Nanobody substitutions against a HigA family antitoxin

The target is the HigA family addiction module antitoxin from Asticcacaulis currens.

Target sequence: MERDSAPPIAIAIPGEILLEEFLKPMNIAVEALADQIGHDQCLIDGFIKGQHRLEPDVLISIDRALGLSDGYWSNVQAQHDNHMAKTRSE

Starting nanobody, numbered sequentially along the chain: QVQLQESGGGLVQPGGSLRLSCAASGDLSGVTIMGWYRQAPGHQRELVAVKLNEDSTIYTESVKGRFTISRDNARKMVYLQMNSLKPEDTAVYYCNAAIFRISGLRVRSDSYWGQGTQVTVSS

The two are predicted to dock like this:
């Protein structure tokens, strides 16, 4: 899939990173990941669609399921939050 | 770049067992997740099992309790032990490796596939 280049300095929605860079390359359905980490598929779907944030305990569970360092997803979410707050105030 | 080679397929009777092996070579640096997929004639390729990490494994429902994925990182191998085989398990089985290279918060992902090994379960 071709990615758009040169949007205005956009930080990807954290859930888009999860879907596009992790789940799709592994060919794993969102439902399968949600079941593995013990959370409702709708919660994870909403995160992917940018409809809401996830709480730290959920983010940690995704870190661990994917073998990532603790805090990876919380940092991705925080980076996006800070970017949105900065662009709003400027 | 990564190369994957599957082996261990064959013809087996219902109720039998087979063990598939997948040897990986090339640049496996990064977070590497390996799994097994299958494709029967007239069907799309479907997940069979993926080993996310030492404590986290996903199986498709139809193989739970019968198939076991395992991984030997030192030898760069992933295995699929298939027990209690059924005719509906007949398919070409593919090994997959997804590699995530992370720098700070940026991630680049690549996915690699083997050529497949045929498993046929027939009386």
């Amino acid at each position: 899939m071709e990615r758009d280049s040169a949007p205005p300095i956009a930080i990807a929605i954290p859930g888009e990173i999860l879907l596009e860079e992790f789940l799709k390359p592994m060919n794993i359905a969102v439902e399968a990941l949600a079941d593995q980490i013990g959370h409702d598929q709708c919660l994870i779907d909403g995160f992917i669609k940018g409809q809401h944030r996830l709480e730290p305990d959920v983010l940690i569970s995704i870190d661990r399921a994917l073998g990532l360092s603790d805090g990876y997803w919380s940092n991705v979410q925080a980076q996006h939050d800070n970017h949105m707050a900065k662009t709003r105030s400027e | 770049q990564v190369q994957l080679q599957e082996s261990g397929g064959g013809l087996v009777q219902p109720g039998g067992s087979l063990r598939l092996s997948c040897a990986a070579s090339g640049d496996l640096s990064g977070v590497t997740i390996m799994g097994w997929y299958r494709q029967a004639p007239g069907h799309q390729r479907e997940l069979v099992a993926v080993k996310l990490n030492e404590d986290s494994t996903i199986y498709t429902e139809s193989v739970k309790g019968r198939f076991t994925i395992s991984r030997d990182n030192a030898r760069k191998m992933v295995y699929l032990q298939m027990n209690s085989l059924k005719p509906e398990d007949t398919a070409v089985y593919y090994c997959n490796a997804a590699i995530f290279r992370i720098s700070g918060l940026r991630v680049r992902s690549d996915s690699y596939w083997g050529q497949g090994t045929q498993v046929t379960v027939s009386s």

All structures and outcomes here are computed predictions, not lab results.

1. The first trial is L52I in CDR2, where the binder's leucine rests against target Met26 and Ala65. For predicted binding, the substitution is detrimental, so the starting design remains the parent. No reliable pose emerges. Isoleucine branches closer to the backbone than leucine and may fit less comfortably here.

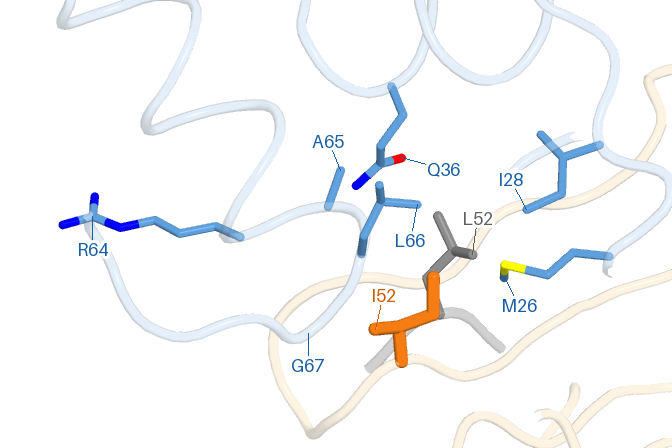
L52I near target Met26, Ile28 and Ala65, with the old side chain gray, the new one orange and target residues blue. In every panel, a dashed line is a polar contact in that particular model; a bond that most other predictions lack is treated as absent in the text.

2. Next come N53S in CDR2 and L105V in CDR3. Asn53 hydrogen-bonds to the target backbone at Arg64 and Ala65, while Leu105 lies against target Tyr72, Asn75, Val76 and Gln79. The pair improves predicted binding and becomes the parent. Ser53 keeps the Arg64 bond, and binder Ser56 picks up Ala65. Val105 loses the packing on Tyr72 but retains a backbone hydrogen bond to it. Smaller side chains may let the loops settle better, though neither substitution can be credited alone.

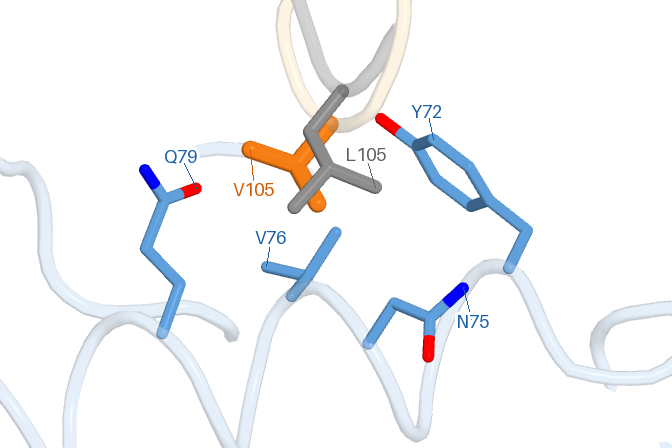
L105V beside target Tyr72, Asn75, Val76 and Gln79.

3. This trial combines V50D, V105L and V107L. Val50 touches target Ile28, Val105 sits on the target helix around Val76, and Val107 meets target Glu21 and Phe22. The modelled complex appears much less stable than the parent's, with no dependable pose. Leu105 was accommodated in the starting design, so I suspect Asp50 most: burying a carboxylate against isoleucine is usually costly.

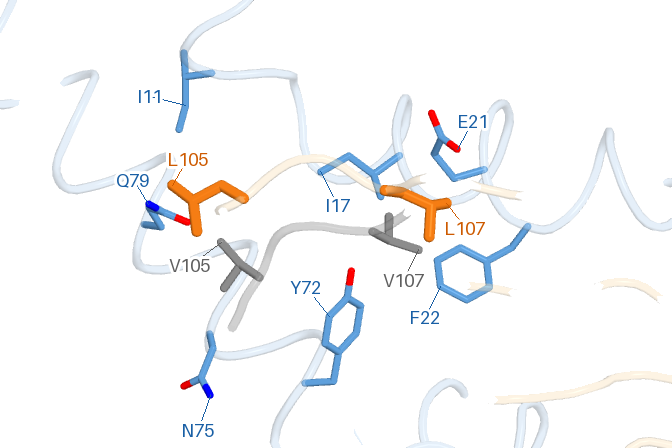
V107L and V105L overlaid on the parent's pose, near target Glu21, Phe22, Tyr72 and Gln79.

4. I102Y and S111G both alter CDR3. Ile102 leans on target Tyr72, and Ser111 touches target Pro25 and hydrogen-bonds to its backbone. What this variant does to predicted binding is reduce it sharply. Its placement is uncertain, so I can only guess that tyrosine crowds the site or glycine loosens the loop.

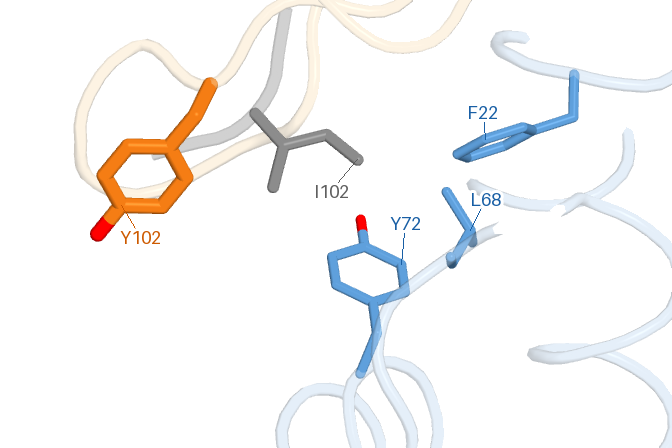
I102Y overlaid on the parent's pose, near target Phe22, Leu68 and Tyr72.

5. F100L and I102L replace the CDR3 ring that covers target Glu21, Phe22 and Met26, and the isoleucine beside target Tyr72. The predicted verdict is a loss. Leu102 still reaches Tyr72, but Leu100 retains only Phe22. A new backbone hydrogen bond from binder Ser109 to Glu21 apparently cannot make up for the reduced coverage.

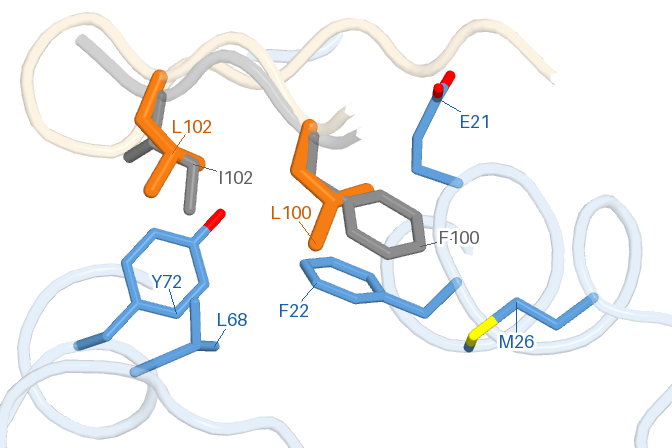
F100L and I102L near target Glu21, Phe22, Met26 and Tyr72.

6. Here L52I is paired with F100I. In this parent Leu52 touches target Met26, and Phe100 spans target Glu21, Phe22 and Met26. Predicted binding deteriorates versus the parent. Ile52 reaches Met26 plus target Ile28 and Leu66, Ile100 loses Glu21, and binder Trp113 meets target Asn27. Since L52I also fared worse alone, either substitution could be responsible. More contacts need not mean a better fit.

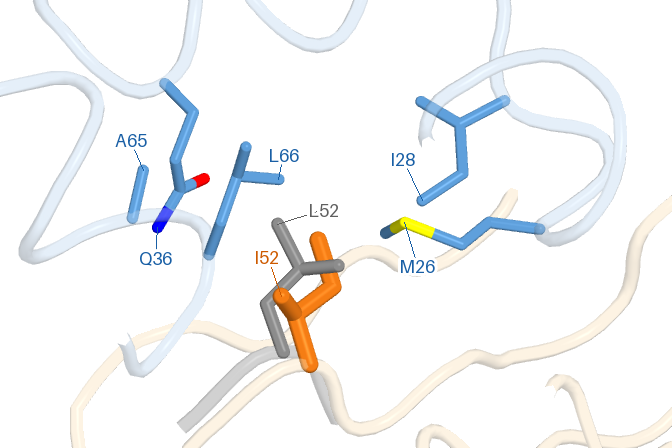
L52I among target Met26, Ile28, Ala65 and Leu66.

7. I58E and F100R change the CDR2 isoleucine lying on target Ile28, Ala32 and Gln36, and the ring beside target Phe22 and Met26. As far as modelled binding goes, they are strongly detrimental. No convincing pose is found, plausibly because both put charge on largely hydrophobic surfaces.

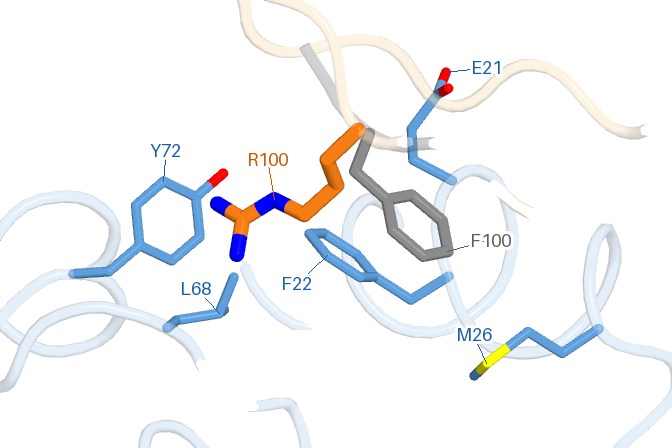
F100R overlaid on the parent's pose, near target Glu21, Phe22 and Met26.

8. S56K, I58L and F100S come together. Ser56 hydrogen-bonds to target Gln36 and the backbone of target Ala65, while Ile58 and Phe100 cover the patches just described. The combination greatly weakens predicted binding and leaves the pose unresolved. Losing both the ring and the small hydroxyl could explain that, but their effects cannot be separated.

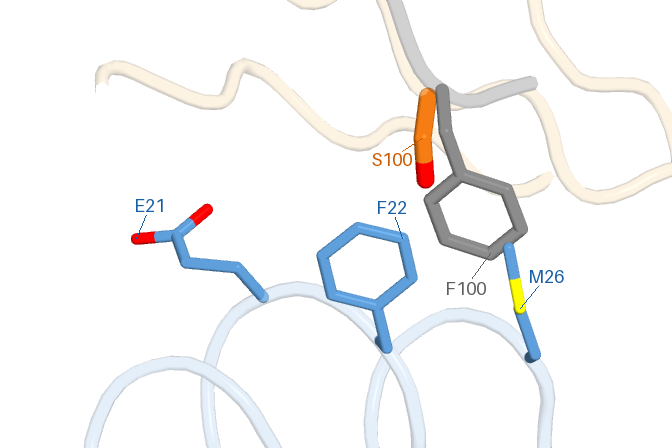
F100S near target Glu21, Phe22 and Met26.

9. A98F enlarges a CDR3 residue whose methyl group touches target Met26. The computed complex appears far more stable than the parent's, and this variant takes over as parent. Phe98 contacts target Pro25 as well as Met26. Aromatic rings pair well with proline and methionine, so it probably fills space that alanine left open. The gain comes despite binder Tyr37 losing its packing on target Asn27, Ser56 its hydrogen bond to target Gln36, and Ile58 its contact with Gln36.

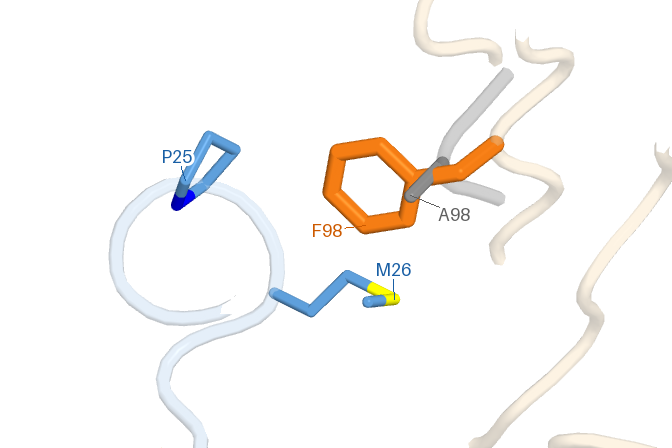
A98F against target Pro25 and Met26.

10. S109T adds a methyl group to a CDR3 serine that has no consistent target contact in the current parent. It does essentially nothing to predicted binding and is not kept. Thr109 only grazes target Glu21, so the methyl probably has little to work with.

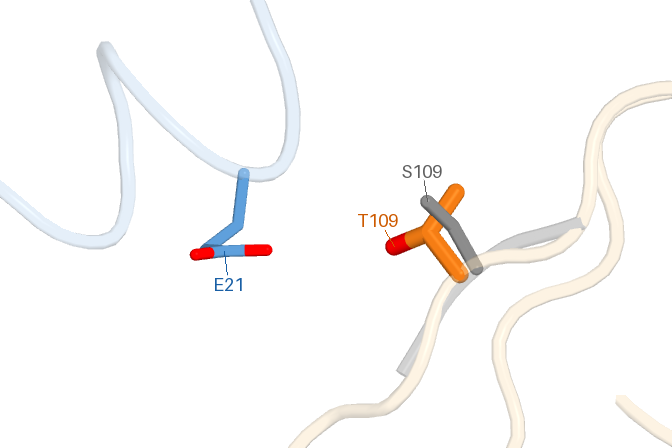
S109T near target Glu21.

11. Now take S56A and V107Q. Ser56 touches target Gln36 and Ala65, hydrogen-bonding to the latter's backbone, and Val107 rests on target Glu21 and Phe22. The prediction comes out as a loss. Ala56 keeps the packing but loses the bond. Gln107 trades its packing for a hydrogen bond to target Tyr72, while binder Val105 loses its own bond to Tyr72 and its contacts with target Asn75 and Val76. The new polar contact may come at the price of displacing the loop.

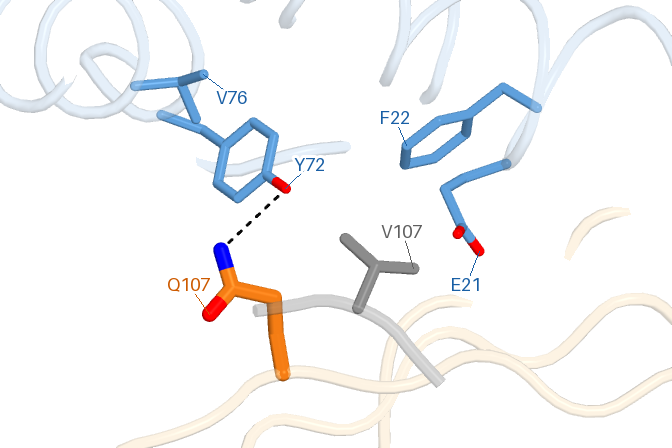
V107Q near target Glu21, Phe22, Tyr72 and Val76.

12. L52Y accompanies R106Q. Leu52 now nestles among target Met26, Ile28 and Leu66, whereas Arg106 in CDR3 has no regular partner. Predicted binding falls far below the parent's, and no pose is trustworthy. Tyrosine may be too bulky for that hollow, although an indirect effect of Gln106 is possible.

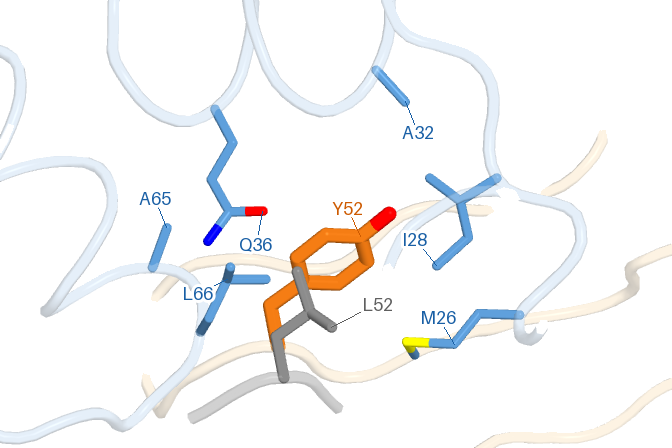
L52Y near target Met26, Ile28 and Leu66.

13. I58Y changes only the CDR2 residue lying across target Ile28 and Ala32. For modelled binding, it is highly detrimental. Tyr58 keeps Ala32 but loses Ile28. Binder Leu52 also loses target Leu66 and Ser53 its bond to target Ala65, while Ser56 swaps packing on target Gln36 for a hydrogen bond. The large ring seems to disturb the seating of CDR2. Compare A98F: whether an aromatic helps depends on the site.

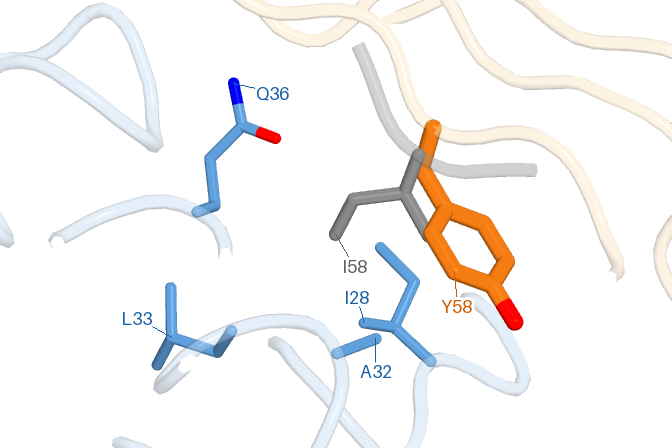
I58Y near target Ile28, Ala32, Leu33 and Gln36.

14. V105I lengthens the valine that touches target Asn75, Val76 and Gln79 and whose backbone bonds to target Tyr72. It has no clear effect on predicted binding, so valine stays. Ile105 makes the same contacts, and framework Arg45 of the binder gains a backbone hydrogen bond to target Asn27. Position 105 appears to accept either branched side chain.

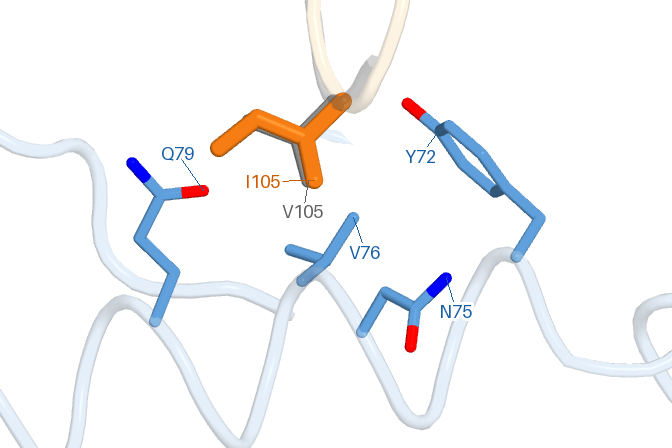
V105I beside target Tyr72, Asn75, Val76 and Gln79.

15. This trial makes I33V, S53W and I58R. Ile33 in CDR1 touches target Met26, Ser53 bonds to the target backbone at Arg64 and Ala65, and Ile58 covers target Ile28 and Ala32. The modelled complex appears much less stable than the parent's and has no settled pose. Trimmed packing at 33, bulk at 53 and charge at 58 are all plausible causes.

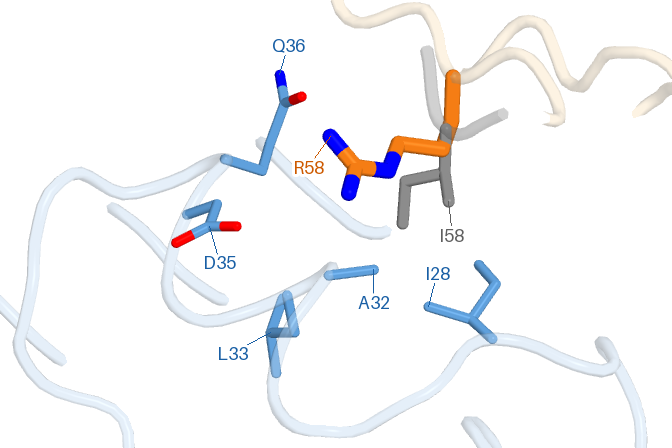
I58R near target Ile28, Ala32, Asp35 and Gln36.

16. S56T, I58L and R108G are tried together. Ser56 sits on target Gln36 and Ala65, Ile58 on target Ile28 and Ala32, and Arg108 has no lasting contact. Their effect on predicted binding is to reduce it. Thr56 lacks serine's hydrogen bond to Ala65, Leu58 exchanges Ala32 for Gln36, and binder Val31 loses target Leu68. CDR2 may be sensitive even to conservative swaps, though Gly108 could also make CDR3 floppier.

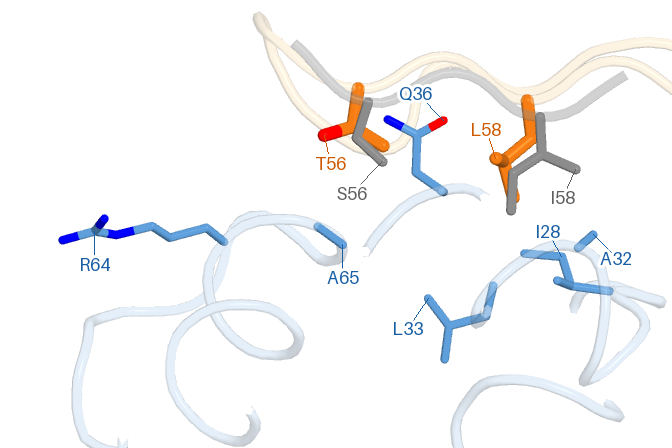
I58L and S56T near target Ile28, Ala32, Gln36 and Ala65.

17. V31R and T32V in CDR1 join D110S in CDR3. Val31 touches target Leu68, while the other two have no persistent contacts. The predicted verdict is a gain, and all three are kept. Arg31 hydrogen-bonds to the backbone of target Gly67, and binder Phe100 shifts from target Met26 to Leu68. Binder Leu52 and Ile58 regain target Ala65 and Gln36, respectively, though Ser53 loses its Ala65 bond and Ser56 its packing on Gln36. Arginine's reach may help, but Val32 and Ser110, still making no steady contact, could contribute indirectly.

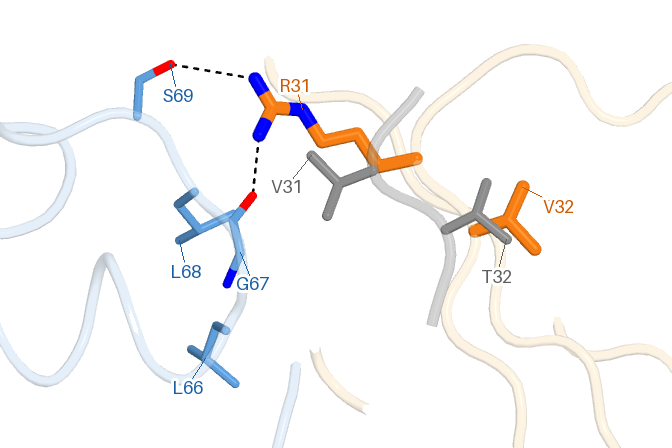
V31R and T32V near target Leu66, Gly67, Leu68 and Ser69.

The best design overall is this last variant, carrying V31R, T32V, N53S, A98F, L105V and D110S. Its interface is confidently modelled, and its predicted binding is far better than that of the starting design.

Final sequence: QVQLQESGGGLVQPGGSLRLSCAASGDLSGRVIMGWYRQAPGHQRELVAVKLSEDSTIYTESVKGRFTISRDNARKMVYLQMNSLKPEDTAVYYCNAFIFRISGVRVRSSSYWGQGTQVTVSS

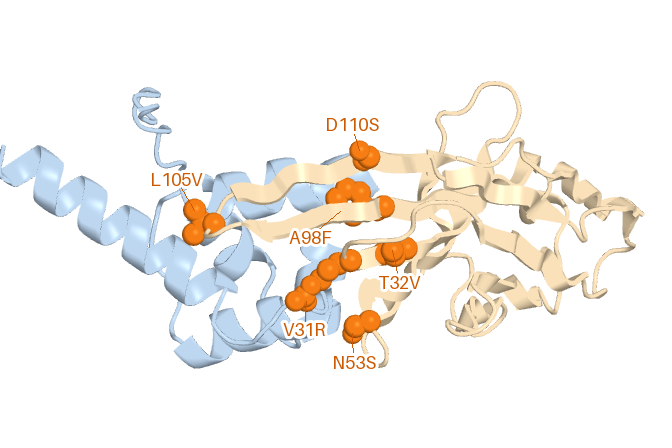
The final complex, with the target pale blue, the binder pale orange and side chains that differ from the start as orange spheres.

The predictions favor a binder that surrounds target Pro25, Met26 and Ile28 with well-fitted hydrophobic side chains. Phe98 is the clearest individual gain, supported by Ile33, Tyr37, Leu47, Val50, Leu52 and Ile58. Along the target surface formed by Phe22, Leu68, Tyr72 and Val76, they favor Phe100, Ile102, Val107 and either valine or isoleucine at 105. Every variant replacing Phe100 fares worse, although none changes it alone.

For polar contacts, the favored design bonds to the target backbone: Ser53 to Arg64, Ser56 to Ala65, Arg31 to Gly67 and Tyr37 to Met26. The predictions argue directly against isoleucine at binder position 52 and tyrosine at 58. With less certainty, since the substitutions came in groups, they also discourage charge at 50, 58 or 100, bulky rings at 52, 53 or 102, and giving up the packing at 107 for a hydrogen bond.